The target, a DUF6876 domain-containing protein from Gammaproteobacteria: MQTQLPDRRQLVSELADFCGTNCWYQHHFVKAMTYTDGVKYFADRTGSFWLIDVVATEFFQLLADQPFLSIIIKSDGNSCEIIVTDCNDNPLTVKQLSFTTMPEGEWKFYLTDDVLLLPSEY

The starting design, a 90-residue minibinder: NNKEEEEELKGILKILARLVVLKLMESDDEEDKEVGKKLAKRVLSAGDDVELEEIMKAFIFLSEEELEIFISYAKKLFNKYRRLFQKRRQ

In silico complex, binder last:
Amino acid sequence: MQTQLPDRRQLVSELADFCGTNCWYQHHFVKAMTYTDGVKYFADRTGSFWLIDVVATEFFQLLADQPFLSIIIKSDGNSCEIIVTDCNDNPLTVKQLSFTTMPEGEWKFYLTDDVLLLPSEY
Amino acid sequence: NNKEEEEELKGILKILARLVVLKLMESDDEEDKEVGKKLAKRVLSAGDDVELEEIMKAFIFLSEEELEIFISYAKKLFNKYRRLFQKRRQ
Repeated sequence: MQTQLPDRRQLVSELADFCGTNCWYQHHFVKAMTYTDGVKYFADRTGSFWLIDVVATEFFQLLADQPFLSIIIKSDGNSCEIIVTDCNDNPLTVKQLSFTTMPEGEWKFYLTDDVLLLPSEY
Repeated sequence: NNKEEEEELKGILKILARLVVLKLMESDDEEDKEVGKKLAKRVLSAGDDVELEEIMKAFIFLSEEELEIFISYAKKLFNKYRRLFQKRRQ
């Protein structure tokens, strides 16, 4: 039996409560990258630590040329599209996955100063 | 410190497993995709709190050929990312 997947509206409300972070968690493959309490909470609630891995191994290197990245995931509940933009919403890369653990909806993260964080923590 | 190294290694193995499954799911080879699909639920959803041993249970249902496919991808990805573990600096 899979873990309970949260309701989208409930999860959005819960994420909004992360206004900053107490801890920075280091990624074991890409040790220069950390992520926040809010990102860890999202990953735990949705079973999406794989997303942190994708960010670390595929998108983190874009910070060499961009000071700020926006990461937008559009999920229909079965598949997803990940869109990475610069600070001006210019698309830098798009990744399609035929799989997702995330509830349907649009989910947004920032990657800046080597930290993956929620918009509410910025 | 020996416990910290063990926990770090377990974290690395979990990341490697998740990345391998993602790569299998992205393959044009249908046999590779099928291996990825068999592992996806247990491997991709597993966070830091899930013991490595629980994740490894997903592999019980793989044939030896399917396991060899997984291991082949794992070797390639580990070698690709080995430089990141060495933290080389300019």

The site combined the target's His27–Lys31 loop, a helical surface carrying Phe49, Trp50, Asp53 and Thr57, and the stretch from Lys95 to Thr101. The binder laid its first helix across it, with further contacts from helix 2, the following loop and helix 4. All structures and binding outcomes here were computed, and none were measured. Each trial made substitutions in the template, the best binder up to that point.

In trial 1, the I15N, L19R, D48E and Y81H variant lost much of its predicted affinity. It could not be placed reliably on the target. The binder's Ile15, Leu19 and Tyr81 had all touched target Phe29, so more polar replacements plausibly disrupted a hydrophobic cluster.

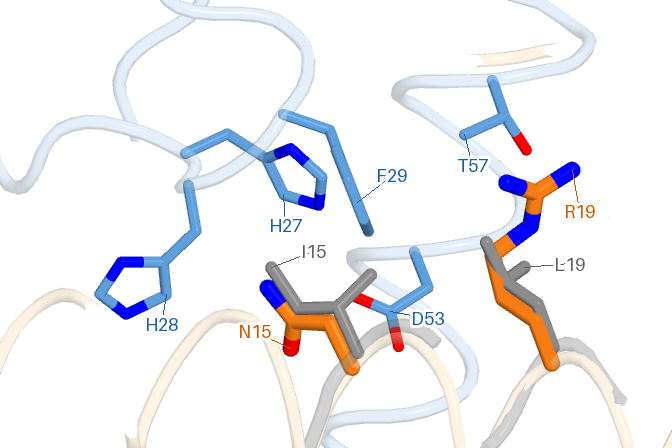
I15N and L19R near target Phe29 and Asp53, with old side chains gray, new ones orange and target residues blue. Here and below, any dashes link polar atoms that lie close in one sampled model; the discussion ignores those that don't recur across predictions.

In trial 2, the predicted change in binding for I15Y and L16Q was a large decrease. Binder Tyr15 reached target Thr57 but left His28, while binder Gln16 lost target Phe29. The binder's Ile12 and Leu19 also left that ring, suggesting disturbed packing along the helix.

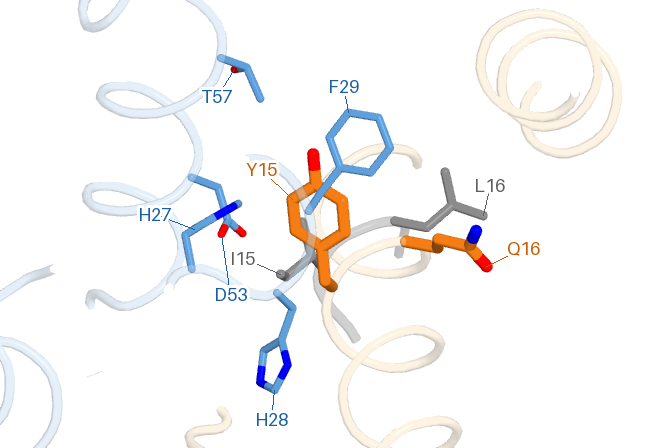
I15Y and L16Q with target His27, His28, Phe29 and Thr57.

In trial 3, L22Q with L44Y lost to the template on predicted affinity. Binder Leu22 had rested against target Trp50, which the polar glutamine only grazed. Binder Tyr44 kept target Trp50 and Phe99 and added Thr101, but binder Arg18 lost Trp50. Poorer coverage of that indole may explain the loss.

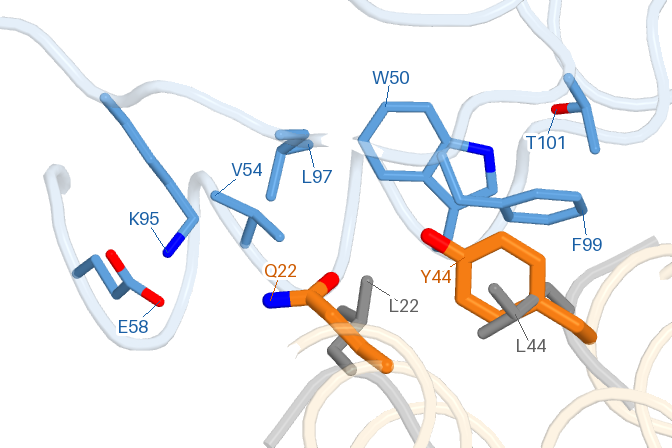
L22Q and L44Y around target Trp50 and Phe99.

Trial 4 combined I12L, R18S, E26K and F85M, and modelled binding deteriorated sharply. The pose shifted. Binder Ser18 offered target Asp53 only a hydrogen bond, replacing arginine's salt bridge and its packing against Phe49 and Trp50. Binder Lys26 traded a salt bridge with target Lys95 for a hydrogen bond to the Gln96 backbone.

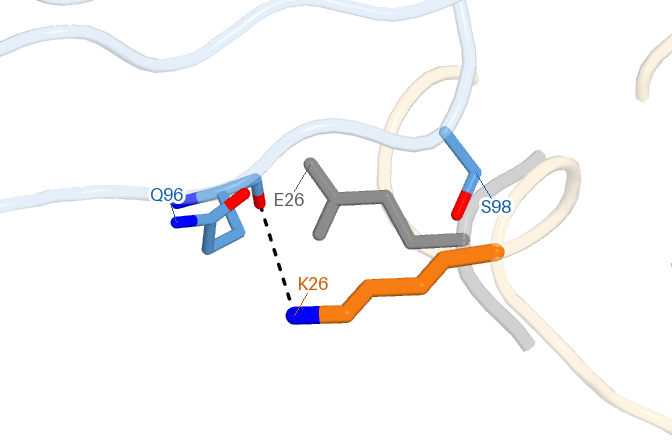
E26K near target Gln96 and Ser98, with the old binder laid onto the new pose.

With G11L and G47T in trial 5, the binder was predicted to be a tighter partner. Both glycines had hardly reached the target. Now binder Leu11 lay against target His28, as did binder Glu8, and binder Thr47 met target Asp44. The added side chains probably filled unused space at the edges of the site. This variant became the template.

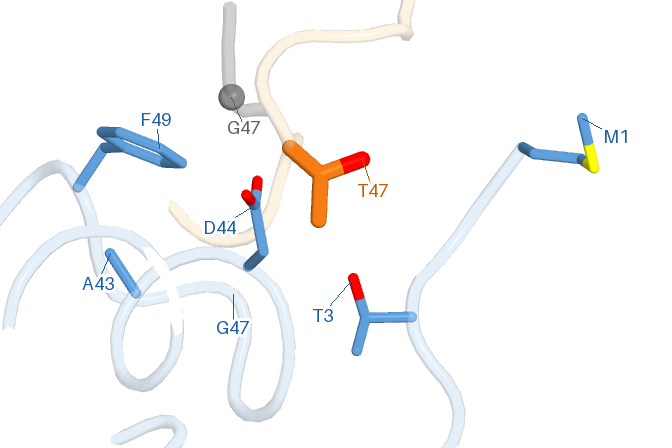
G47T near target Asp44 and Phe49.

In trial 6, the I15V and E26Q variant lost predicted affinity. The shorter Val15 of the binder kept target His28 and Phe29 but no longer reached His27 or Asp53. Binder Gln26 removed a like-charge pairing with target Glu58, yet reduced the Lys95 salt bridge to a hydrogen bond.

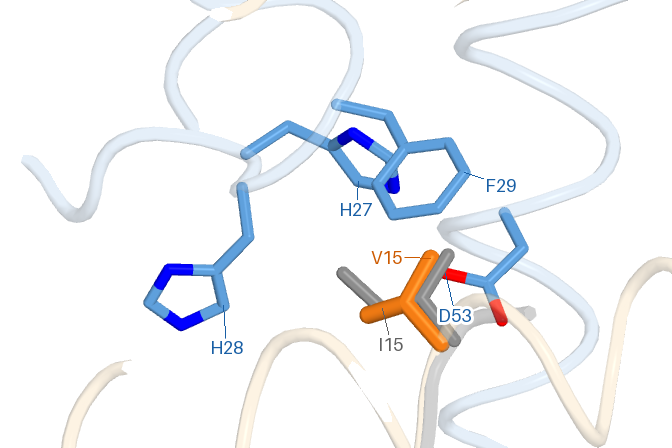
I15V with target His27, His28, Phe29 and Asp53.

For L19F and S45M in trial 7, the computed change in binding was a steep decrease. Binder Phe19 kept leucine's partners, and Met45 gained target Gln2, Phe99 and Thr101. However, the binder's Ile15 lost target His27 and its Leu16 lost Phe29, so the added bulk may have displaced helix 1.

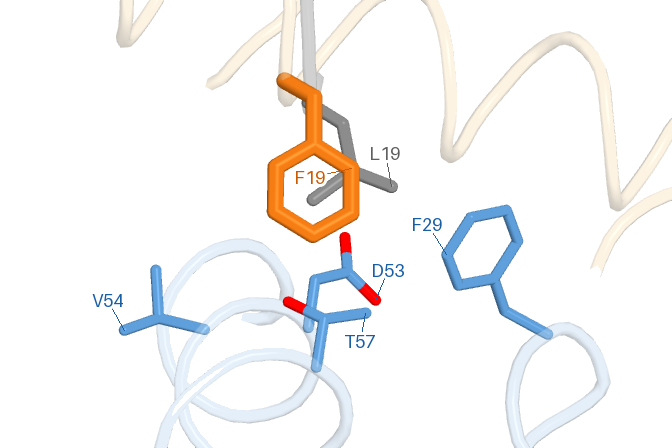
L19F among target Phe29, Asp53, Val54 and Thr57.

In trial 8, L11G, L16I, E26Q and V50E fell behind the template on predicted affinity. Returning to glycine undid the packing on target His28, binder Ile16 only brushed target Phe29, and binder Gln26 lacked the bridge to target Lys95. Binder position 50 made no lasting contact either way.

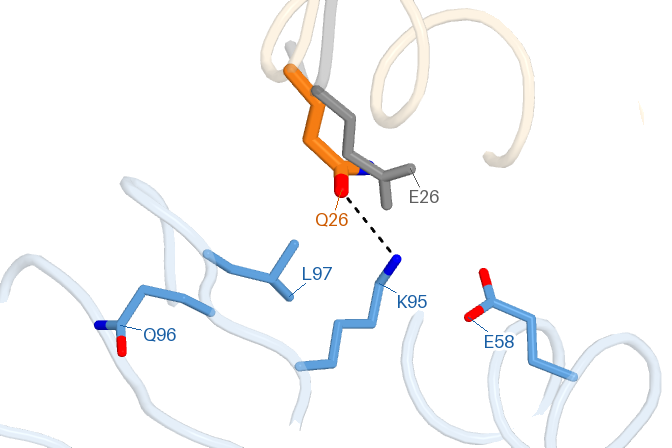
E26Q near target Glu58, Lys95 and Leu97.

Trial 9 introduced L11F, L19F, E26H and S45Y, and predicted binding deteriorated severely. No dependable pose emerged. So many new rings may have crowded the interface, but no individual cause could be identified.

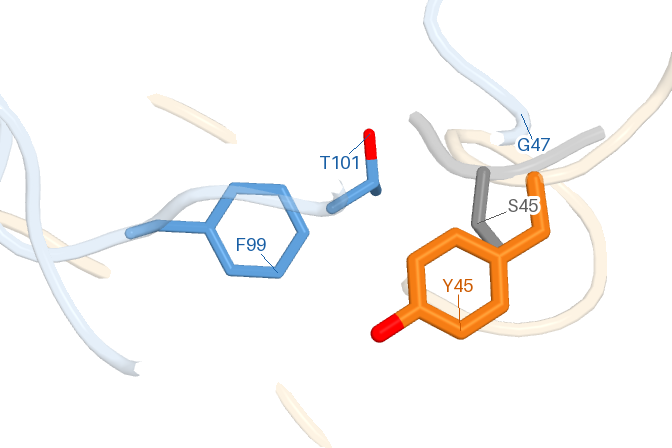
S45Y near target Gly47, Phe99 and Thr101.

With I15Y and L16I in trial 10, the target was expected to find the binder a far looser partner. Binder Ile16 still touched target Phe29, but binder Tyr15 lost target His27 and Asp53, and binder Glu8 lost its salt bridge to target Lys31. As in trial 2, tyrosine seemed a poor fit for isoleucine's space.

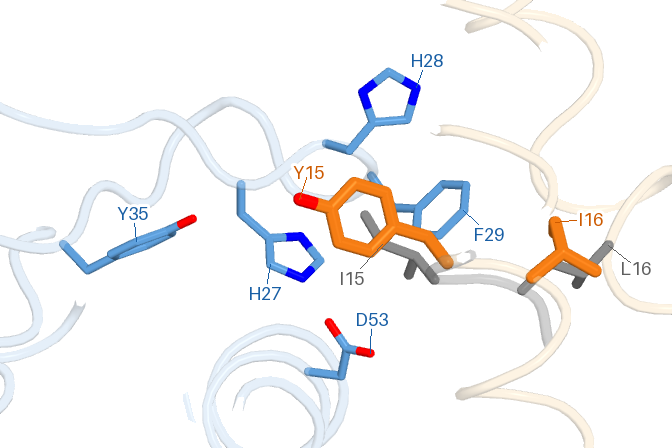
I15Y and L16I with target His27, His28, Phe29 and Asp53.

In trial 11, the M25G, D48P, Y81Q and F85N variant gained predicted affinity. Binder Gly25 gave up methionine's packing on target Phe99, while its backbone hydrogen-bonded to Ser98. Binder Pro48 kept target Phe49 and removed a negative charge near Asp44. On helix 4, Gln81 added target Val30 to Phe29 and Thr57, and Asn85 hydrogen-bonded to the Phe29 backbone.

Along helix 1, Leu16 and Leu19 left target Phe29, while Leu19 gained Val54 and Leu22 gained Leu97. New hydrogen bonds and reduced repulsion could both have helped, though no substitution was tested alone. This variant became the template.

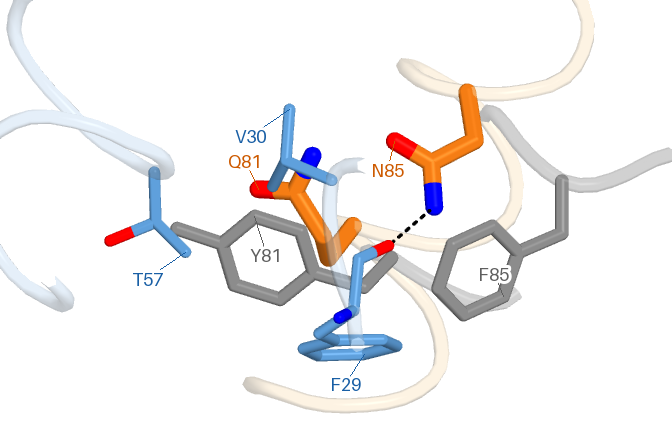
Y81Q and F85N beside target Phe29, Val30 and Thr57, with the old binder laid onto the new pose.

For G36Y and L44W in trial 12, the predicted change in binding was a large drop. Binder Tyr36 barely reached target Phe99, like the glycine before it. Binder Trp44 retained target Trp50 and Phe99 but lost Thr100 and Thr101, suggesting that it fitted less snugly than leucine.

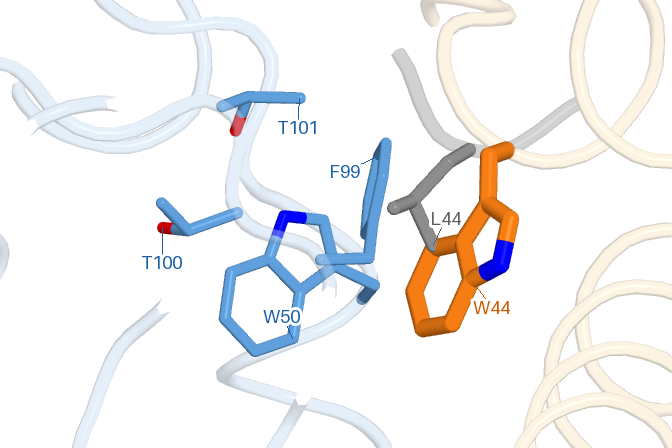
L44W with target Trp50, Phe99, Thr100 and Thr101.

In trial 13, I15M, L22M, G25S and R88A lost heavily to the template on modelled affinity. Binder Ser25 added hydrogen bonds around target Ser98, but the binder's Met15 lost target His27 and its Met22 lost Phe99. Binder Ala88 gave up arginine's packing on target Phe60 and salt bridge to Asp114. These losses apparently outweighed the new bonds.

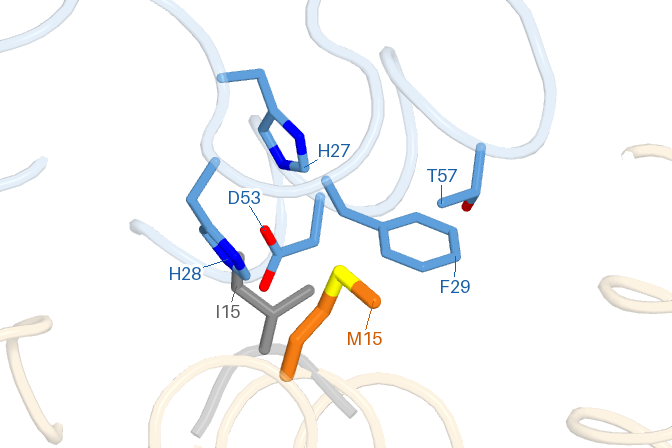
I15M with target His27, His28, Phe29 and Asp53.

Trial 14 paired I15H with G36V, and computed binding deteriorated greatly. Binder His15 kept all of isoleucine's partners and hydrogen-bonded to target Asp53, so local contacts did not explain the result. Binder Val36 made no steady contact, and the bond from binder Gly25 to target Ser98 disappeared.

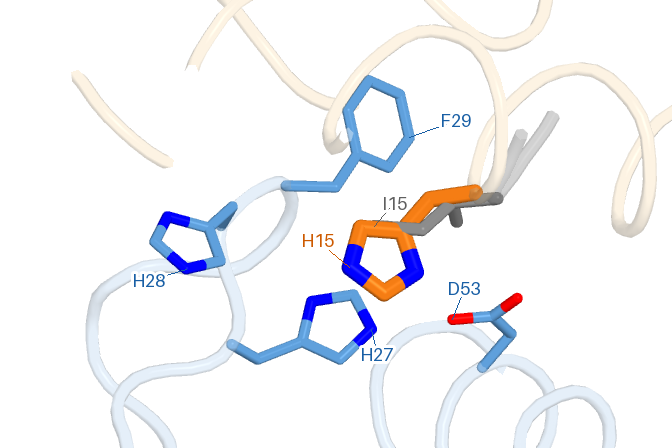
I15H with target His27, His28, Phe29 and Asp53.

With K23D and K41V in trial 15, the binder was predicted to be an essentially unchanged partner, and the template stayed. Binder position 23 exchanged one like-charge neighbor, target Lys95, for another, Glu58, and Lys41 had offered little contact to lose. Binder Glu26 swapped its bridge to target Lys95 for hydrogen bonds to Ser98.

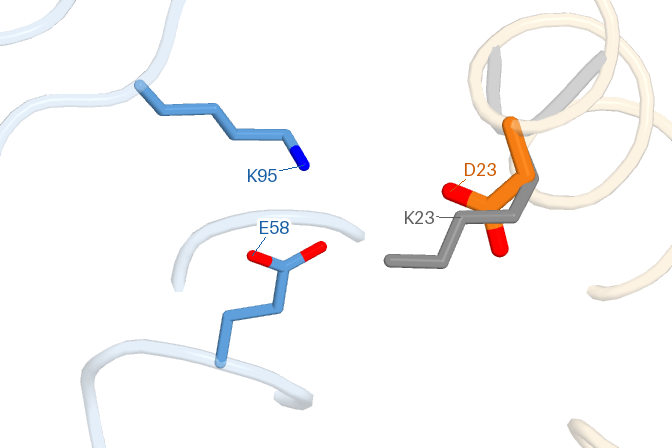
K23D near target Glu58 and Lys95.

In trial 16, the K23E, K41Q, Q81Y and R88K variant lost predicted affinity. The binder's Glu23 and Gln41 made no lasting contact, and its restored Tyr81 missed target Val30. Binder Lys88 only skimmed target Phe60 and lacked the Asp114 salt bridge, so conserving the charge did not preserve arginine's contacts.

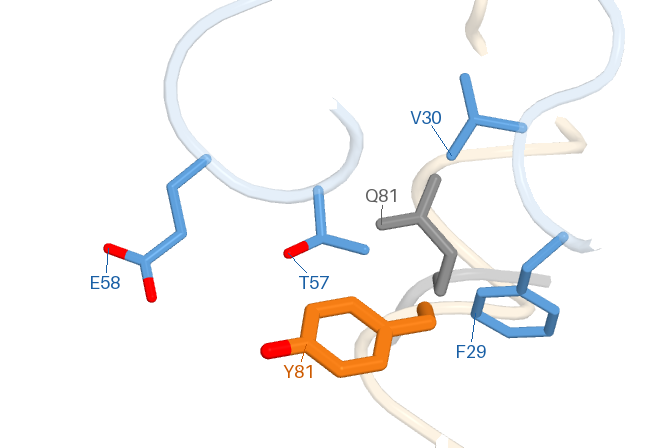
Q81Y near target Phe29, Val30 and Thr57.

For V21D, K23Q, K41A and L44V in trial 17, the predicted change in binding was a large decrease. The complex could not be modelled confidently. Shortening binder Leu44 may have uncovered target Trp50, and binder Asp21 may have brought a charge close to target Phe99, but neither explanation could be checked.

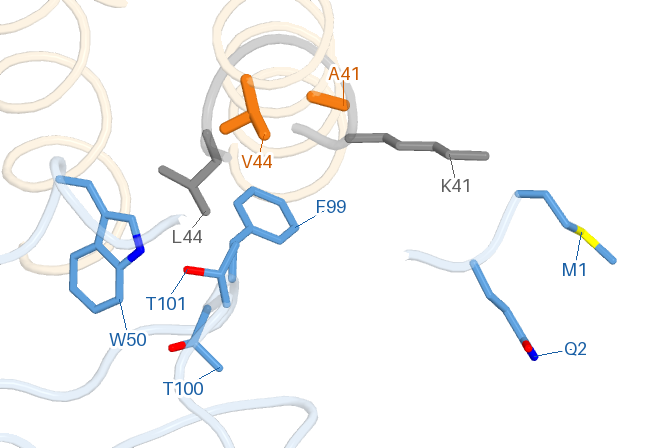
L44V and K41A near target Met1, Gln2, Trp50 and Phe99, with the variant laid onto the earlier design's pose.

The best design came from trial 11 and carried G11L, M25G, G47T, D48P, Y81Q and F85N. It had a confidently modelled interface and was predicted to bind far better than the start.

Its sequence: NNKEEEEELKLILKILARLVVLKLGESDDEEDKEVGKKLAKRVLSATPDVELEEIMKAFIFLSEEELEIFISYAKKLFNKQRRLNQKRRQ

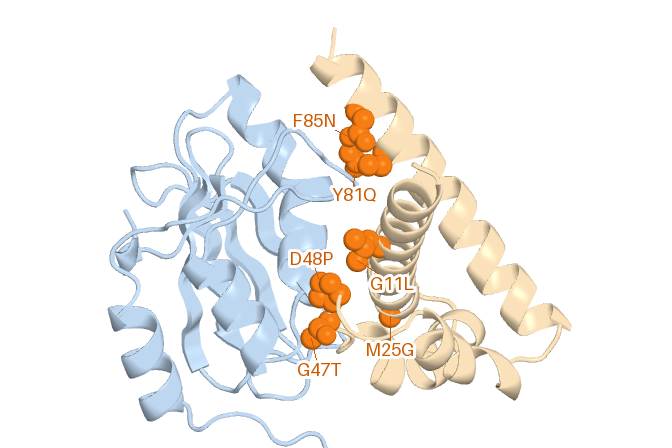
The final complex, with the target pale blue, the binder pale orange and side chains differing from the start as orange spheres.

Overall, the predictions favored medium-sized aliphatic side chains at the binder's core: Leu11, Ile12 and Ile15 against the target's His28 region, Leu19 against Val54 and Thr57, and Leu22 and Leu44 against Trp50 and Phe99. Around these, they favored binder Arg18 paired with target Asp53 and binder Arg88 with target Asp114. The best design also paired its Glu8 with target Lys31 and its Glu26 with Lys95, although that last bridge appeared replaceable.

At the edges, they favored Gly25 beside target Ser98, Thr47 and an uncharged Pro48 by target Phe49, and the amides Gln81 and Asn85 along the target's Phe29 loop. They argued against aromatic, polar or shortened replacements at binder positions 15, 19, 22 and 44. Every variant altering one of those positions had weaker predicted binding, though each also carried other substitutions.